# Reading a Nanobody Interface on a Phage Connector Protein

The target is a phage gp6-like head-tail connector protein from Bacilli. Its site combines helical surface with neighbouring loops and mixes acidic side chains with hydrophobic ones.

Target sequence: MLQIDNVDSIKKAIRVDHDYDDDLIMQVYLPGAVNEVKSAVSLDEEDRDFYEDNPTFNLAVLNTIAHHYDNRSITSNEQAFEIPASSTKLIQTLRANLTKWRKENIEVIADES

The starting binder is a nanobody (VHH) of 122 residues: QVQLQESGGGLVQAGGSLRLSCAVSGSTISDYIMGWYRQAPGKQREFVASIWSSGLAIYRDSVKGRFTISRDNAKNTVYLQMNSLKPEDTAVYYCNAVDENPGPGHIPTSYWGQGTQVTVSS

Folding the sequences together gives this model.
């Protein structure tokens, strides 16, 4: 099951079997990956709930963490966080799903007022 | 100058419970990913739990089901409820805050508390 609510699941998904990089993974790569994926889909506060319990979002985040962790330089944040090609289709799917989600959760509410 | 102050540590028998608190000053906790880490003597500091502004809670497997992270935004405090404590939970526990939205091109800024000792005796 693709989960981002369990650090051991995150580490398994990115093939890490030690604790030496917990600070780095949890304080840099995970928040960075979340920000990169949301920036490609939506950073609007009204869309915040779209990402909750969202397996497609979780997979895109996990792939992004894995990409950057596998290609890390110890000090290189100048190799800016970028979404890997394996997540391009996931991003396109998230954008389409967001459009549908907004119609059901935001635009419908506005019509009722 | 975000400052984090842990409290609630102590000595407890195996199977017992403790609640750790982390009071935050200098900013609101709603802007941060709040977390707990622990370090036993001679070991690497390890992740224990975090809670995001969305309410997402993340745990390590060895504490999941026994520990619960929570926040009280009105008191600007984050908690770690630790149940069914084991001797291997003995460590200094650190509160951590990470900027959840650091802005384009910025690395998230991280803040740490001074730690509180938890000792679990058999």

Residues are numbered sequentially along each chain, with no antibody numbering scheme. All structures and binding verdicts here are computed predictions, and no experiment supports them. Each candidate is made from the running best, initially the starting design, and compared with it. Every mutation is in the binder.

## CDR2, CDR3 and the target's hydrophobic surface

Problem: Is the candidate with I58K and Y59H predicted to be a poorer binder than the running best?

Solution: Yes, it is predicted to be far poorer. In CDR2, I58 rests against target I4, D5, N6, V7 and M26, while Y59 forms backbone-to-backbone hydrogen bonds with target D5 and V7. The candidate has no reliable bound structure. Burying a lysine charge beside hydrophobic groups may be costly, but the effects of the two mutations cannot be separated.

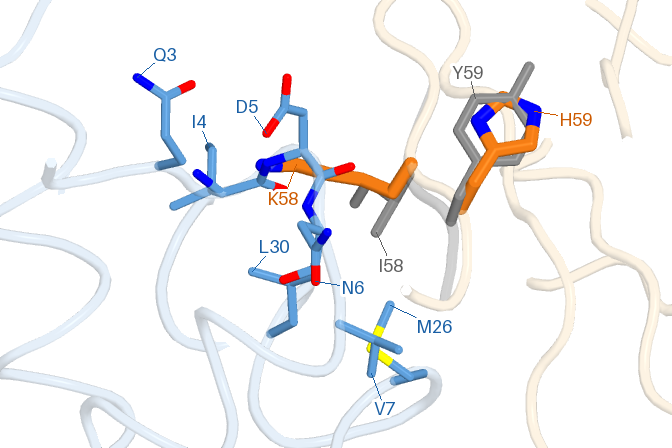
I58K and Y59H near target D5, V7 and M26, with old side chains gray, new ones orange and target residues blue. Only one of the repeated predictions is pictured each time, with dashes for its possible hydrogen bonds; the description keeps to bonds found in a majority of the models.

Problem: Is V98Q good or bad for predicted binding?

Solution: Very bad, by the prediction. V98 in CDR3 lies against target Q27 and P31, and with glutamine the binder cannot be placed confidently. A longer, polar side chain probably suits the nonpolar proline ring less well than compact valine does.

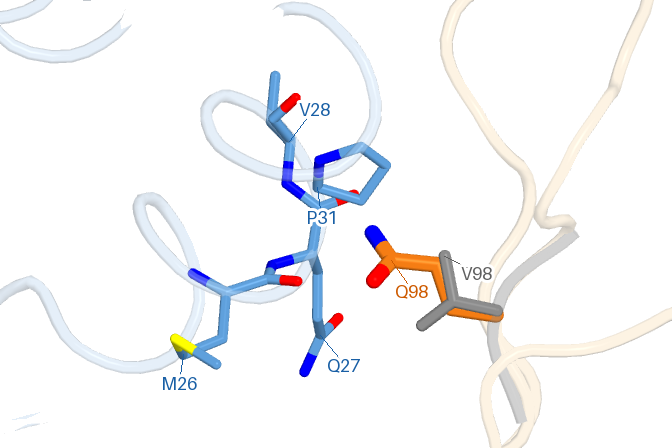
V98Q beside target Q27 and P31.

Problem: Does I58T make the modelled binder–target association less stable?

Solution: Yes, the modelled association becomes much less stable. The packing of I58 against target I4 through V7 and M26 gives way to an uncertain arrangement. Threonine keeps isoleucine's branching but is smaller and polar, which suggests that branching alone is insufficient here.

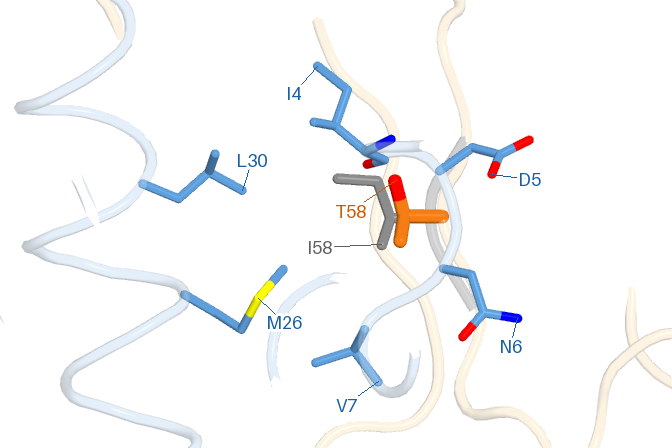
I58T with target I4 through V7 and M26.

Problem: What binding outcome is expected for W52Y relative to the running best?

Solution: Binding is likely to be severely impaired. W52 in CDR2 covers target L30, P31 and V34, a hydrophobic helical patch, whereas the tyrosine candidate finds no dependable placement. Tyrosine is also aromatic, but its smaller ring and hydroxyl may be a poor substitute for the broad indole.

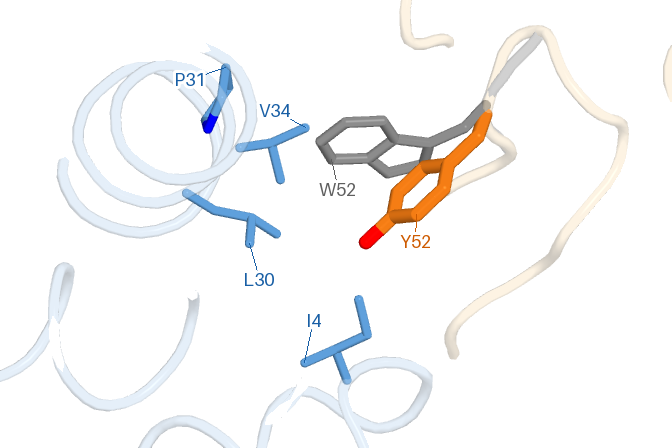
W52Y facing target L30, P31 and V34.

Problem: Do S50D and N96V together give a poorer predicted binder?

Solution: Yes, a much poorer one is predicted. S50 in CDR2 only grazes target M26, as N96 in CDR3 does target Q27, and the new residues cannot be located with confidence. An aspartate charge beside methionine may be unfavorable, although either mutation could be responsible.

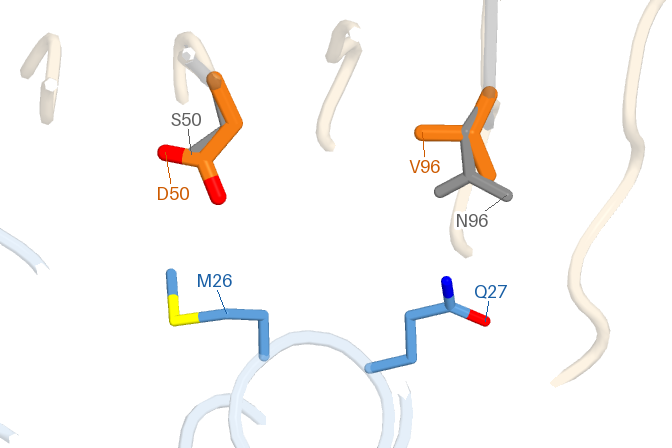
S50D and N96V near target M26 and Q27.

## The CDR3 loop and the span of CDR2

Problem: Is G103P good or bad for modelled binding?

Solution: Good: predicted binding improves, and G103P joins the running best. Neither residue at this CDR3 position holds a steady contact with the target. Elsewhere, binder E46 gains packing against target D19, and binder R60 loses its salt bridge to target D22. These changes do not readily explain the gain, though proline may help by restricting the loop's flexibility.

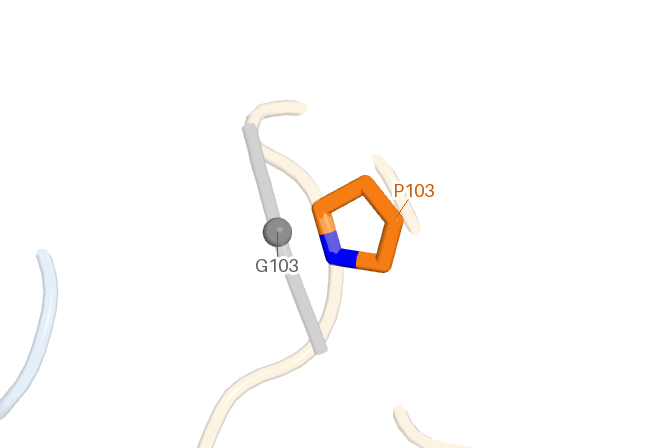
G103P, with no target residue near enough to draw.

Problem: Is W52V expected to make the association less stable?

Solution: Yes, it is expected to be less stable. Tryptophan reaches target L30, P31 and V34, but valine reaches only L30. The interface also rearranges: binder S30 gains a hydrogen bond and binder D31 a salt bridge to target R48, and binder I33 meets target L30. Binder Y37 and Q44 lose their packing on target D23 and Y20, respectively, and binder E46 no longer sits near the like charge of target D19. The gains apparently fail to repay the lost packing.

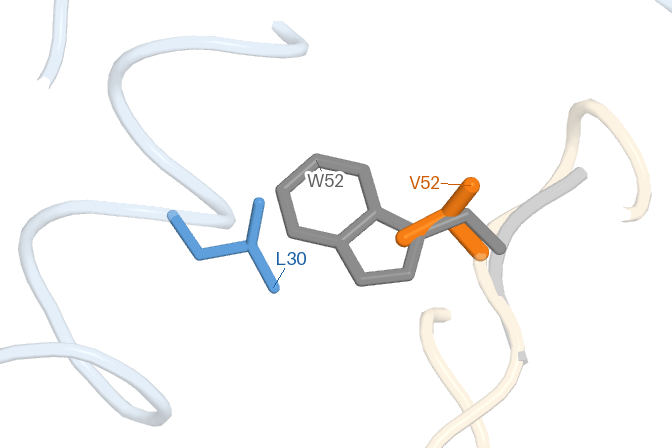
W52V beside target L30, with the old binder overlaid on the new pose.

Problem: How is A57I expected to bind relative to the running best?

Solution: Binding is likely improved, and A57I is carried forward with G103P. Alanine and isoleucine at this CDR2 position both merely brush target D5, so contacts do not explain the result. The larger side chain might support the local conformation next to binder I58.

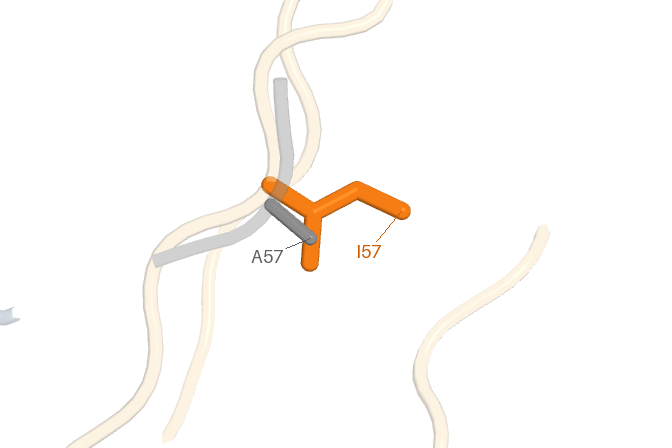
A57I, with no target residue within drawing range.

Problem: Is the I57R candidate predicted to be a poorer binder than the running best?

Solution: No, it is predicted to be about equivalent, and I57 stays. Arginine, like isoleucine, only skims target D5 and forms no salt bridge with it, while binder I58 loses its contact with target V7. An opposite charge nearby does not guarantee a useful pairing.

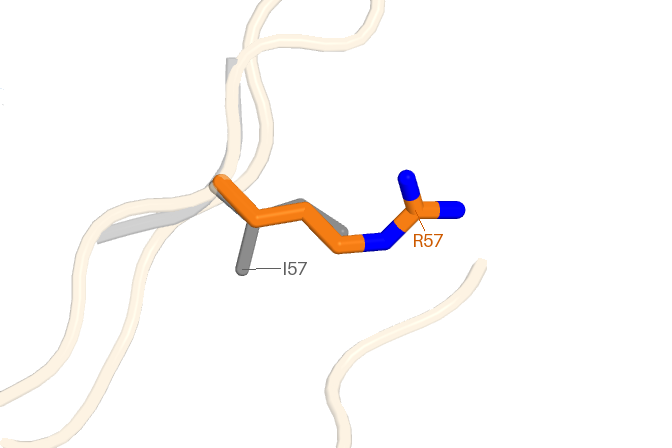
I57R, shown without target residues because none is close enough.

Problem: Is S54Y good or bad for computed binding?

Solution: Bad, as computed. The backbone of S54 in CDR2 forms a hydrogen bond with target R48. Tyrosine loses that bond and leans on target K38 instead, while binder L56 gains contact with target I4. The added packing seems to be worth less than the arrangement it replaces.

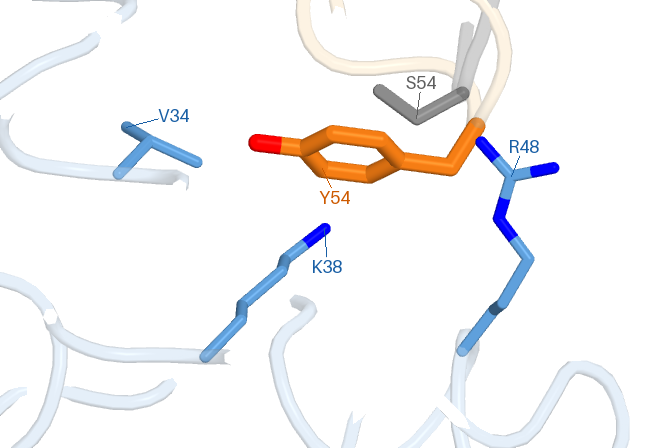
S54Y among target V34, K38 and R48.

Problem: Does I58M destabilize the modelled association?

Solution: Yes, the modelled association is far less stable. In the running best, I58 nestles against target D5, N6, V7 and M26, but methionine yields no trustworthy bound arrangement. Since both residues are hydrophobic, the site probably also depends on isoleucine's particular shape.

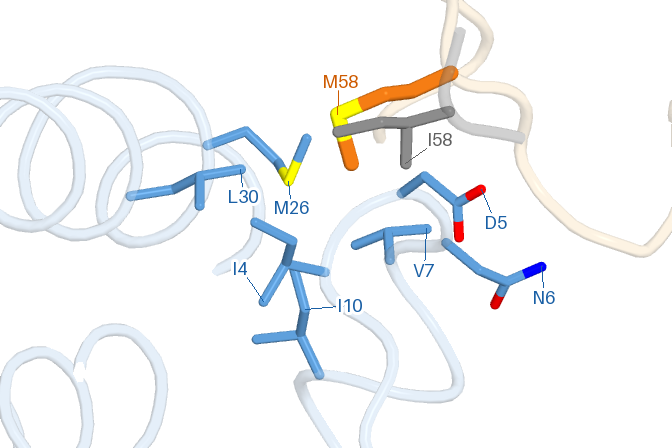
I58M amid target D5, N6, V7 and M26.

Problem: What is the expected effect of L56V on binding?

Solution: Binding is likely impaired. L56 in CDR2 lies against target D5, whereas valine keeps no lasting target contact. With one carbon fewer, it is probably too short to reach this target loop.

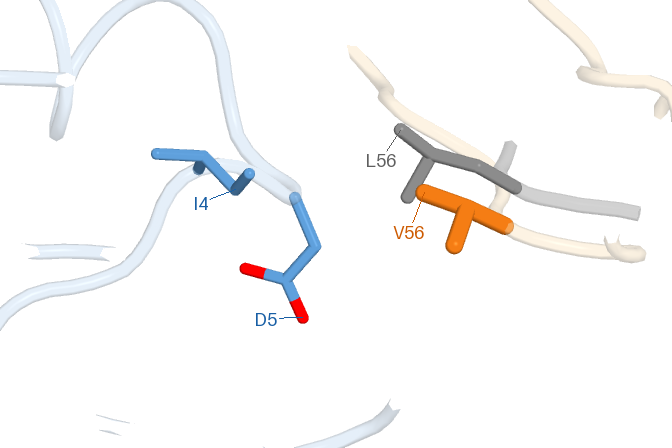
L56V next to target I4 and D5.

Problem: Is the W52L candidate a poorer predicted binder than the running best?

Solution: Yes, it is predicted to be poorer by a wide margin. The contacts of W52 with target L30, P31 and V34 are replaced by no well-defined complex. Tyrosine, valine and leucine all fall short, suggesting that the patch favors tryptophan's broad surface. Size does not explain their order, however, because valine is the smallest and does the least harm.

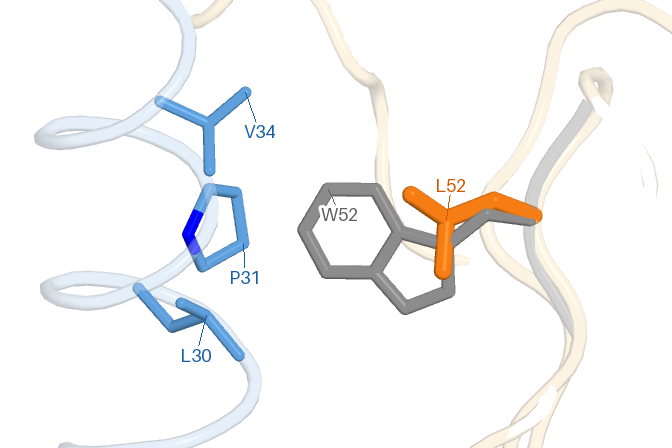
W52L opposite target L30, P31 and V34.

## CDR2 alongside the flanks of CDR3

Problem: Is the pairing of I58V and N96I good or bad for predicted binding?

Solution: It is predicted to be very bad. V58 retains isoleucine's contacts with target D5, N6, V7 and M26, and I96 packs against target Q27, which asparagine only grazes. Meanwhile, binder E46 and W112 lose their packing on target D19 and D23, respectively. The pair may shift how the framework sits, but neither mutation can be blamed individually.

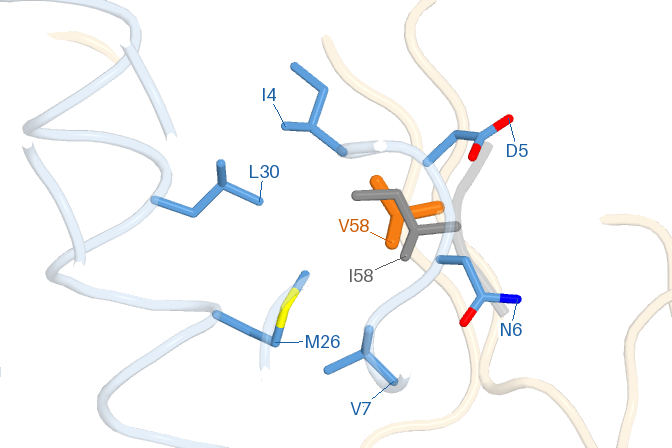
I58V with target D5, N6, V7 and M26.

Problem: Does I58W make the computed association less stable?

Solution: Yes, computed stability falls sharply. Isoleucine fits against target D5, N6, V7 and M26, while the tryptophan candidate has no convincing placement. The indole is probably too bulky, consistent with a site that selects for both size and shape.

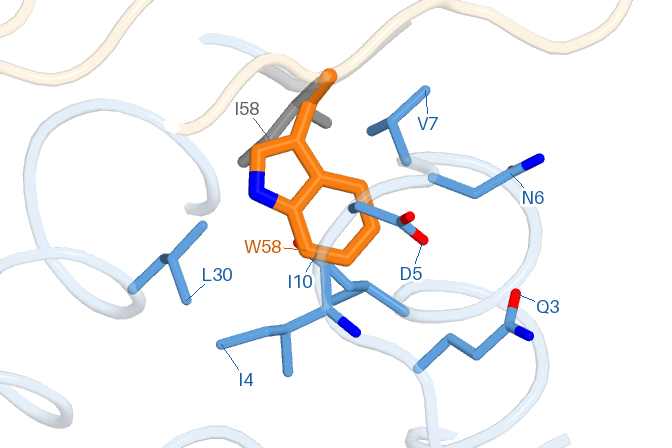
I58W near target D5, N6, V7 and L30.

Problem: What binding outcome is expected when W52Y is combined with I107L?

Solution: Binding is likely to be greatly impaired. In the running best, W52 covers target L30, P31 and V34, and I107 in CDR3 scarcely reaches target V28. The candidate's contacts cannot be assigned reliably. W52Y alone is already very damaging in the starting design, so it is the likelier cause, and I107L does not rescue it.

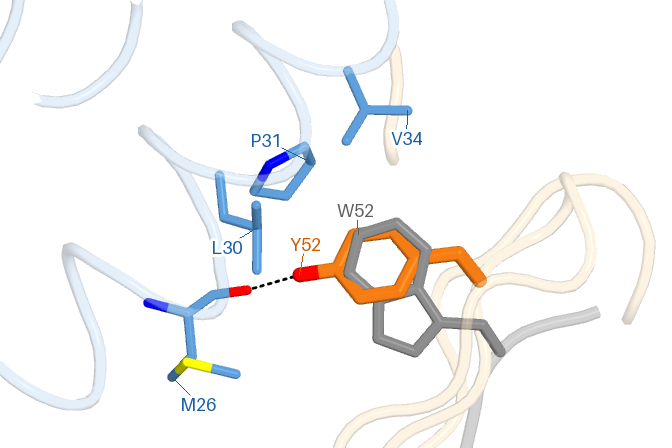
W52Y with target M26, L30, P31 and V34.

Problem: Is the I57T candidate predicted to bind more poorly than the running best?

Solution: No, predicted binding is about the same, and I57 is retained. Both side chains make only glancing contact with target D5. The similar results for isoleucine, arginine and threonine suggest that this position tolerates varied chemistry.

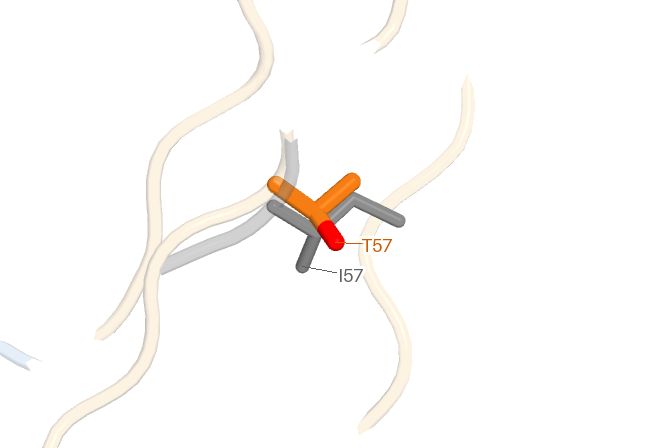
I57T, with no target residue close enough to appear.

Problem: Are G105V and P108I together good or bad for modelled binding?

Solution: Good: modelled binding improves, and both CDR3 mutations enter the running best. Position 105 has no steady target contact before or after, and I108 rests on target V28 just as proline does. Isoleucine may fit that hydrophobic neighbour better, or the loop may take a more suitable shape. The contacts do not settle this, and neither mutation is tested alone.

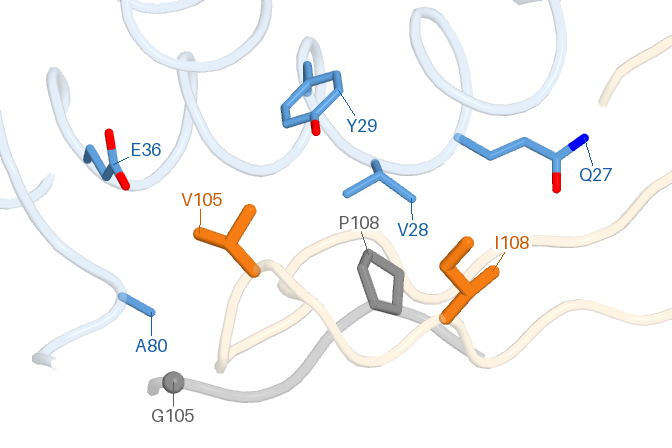
P108I and G105V with target Q27, V28 and Y29, the old binder overlaid on the new pose.

## The whole interface

The best design overall carries A57I, G103P, G105V and P108I. It is predicted to bind far better than the starting design, with moderate confidence in its modelled interface.

Final sequence: QVQLQESGGGLVQAGGSLRLSCAVSGSTISDYIMGWYRQAPGKQREFVASIWSSGLIIYRDSVKGRFTISRDNAKNTVYLQMNSLKPEDTAVYYCNAVDENPPPVHIITSYWGQGTQVTVSS

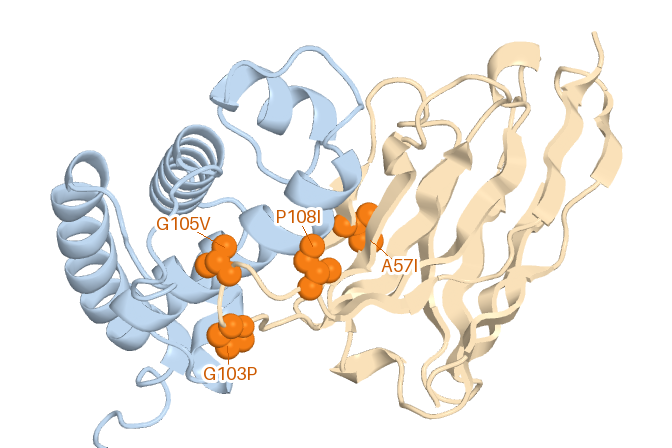
The final complex, with the target pale blue, the binder pale orange and side chains that differ from the start as orange spheres.

The predictions favor keeping the binder's hydrophobic contacts closely matched to the target: broad W52 over target L30, P31 and V34, isoleucine at 58 against target D5, N6, V7 and M26, and compact V98 beside target Q27. They also favor leucine's reach at 56 and serine over tyrosine at 54.

Around these positions, the modelled complex retains backbone hydrogen bonds from binder Y59 to target D5 and V7, packing of binder F47 on target V7, D22 and M26, and a salt bridge from binder R45 to target D23. Binder Y37 and S110 form hydrogen bonds with target Q27. No candidate isolates the value of these contacts.

The predicted gains lie at the margins of the interface: proline at binder position 103, valine at 105 together with isoleucine at 108, and isoleucine at 57, where arginine or threonine serves about as well. The predictions argue against smaller side chains at 52, glutamine at 98, the S50D and N96V pair, and replacing I58, even with another hydrophobic residue.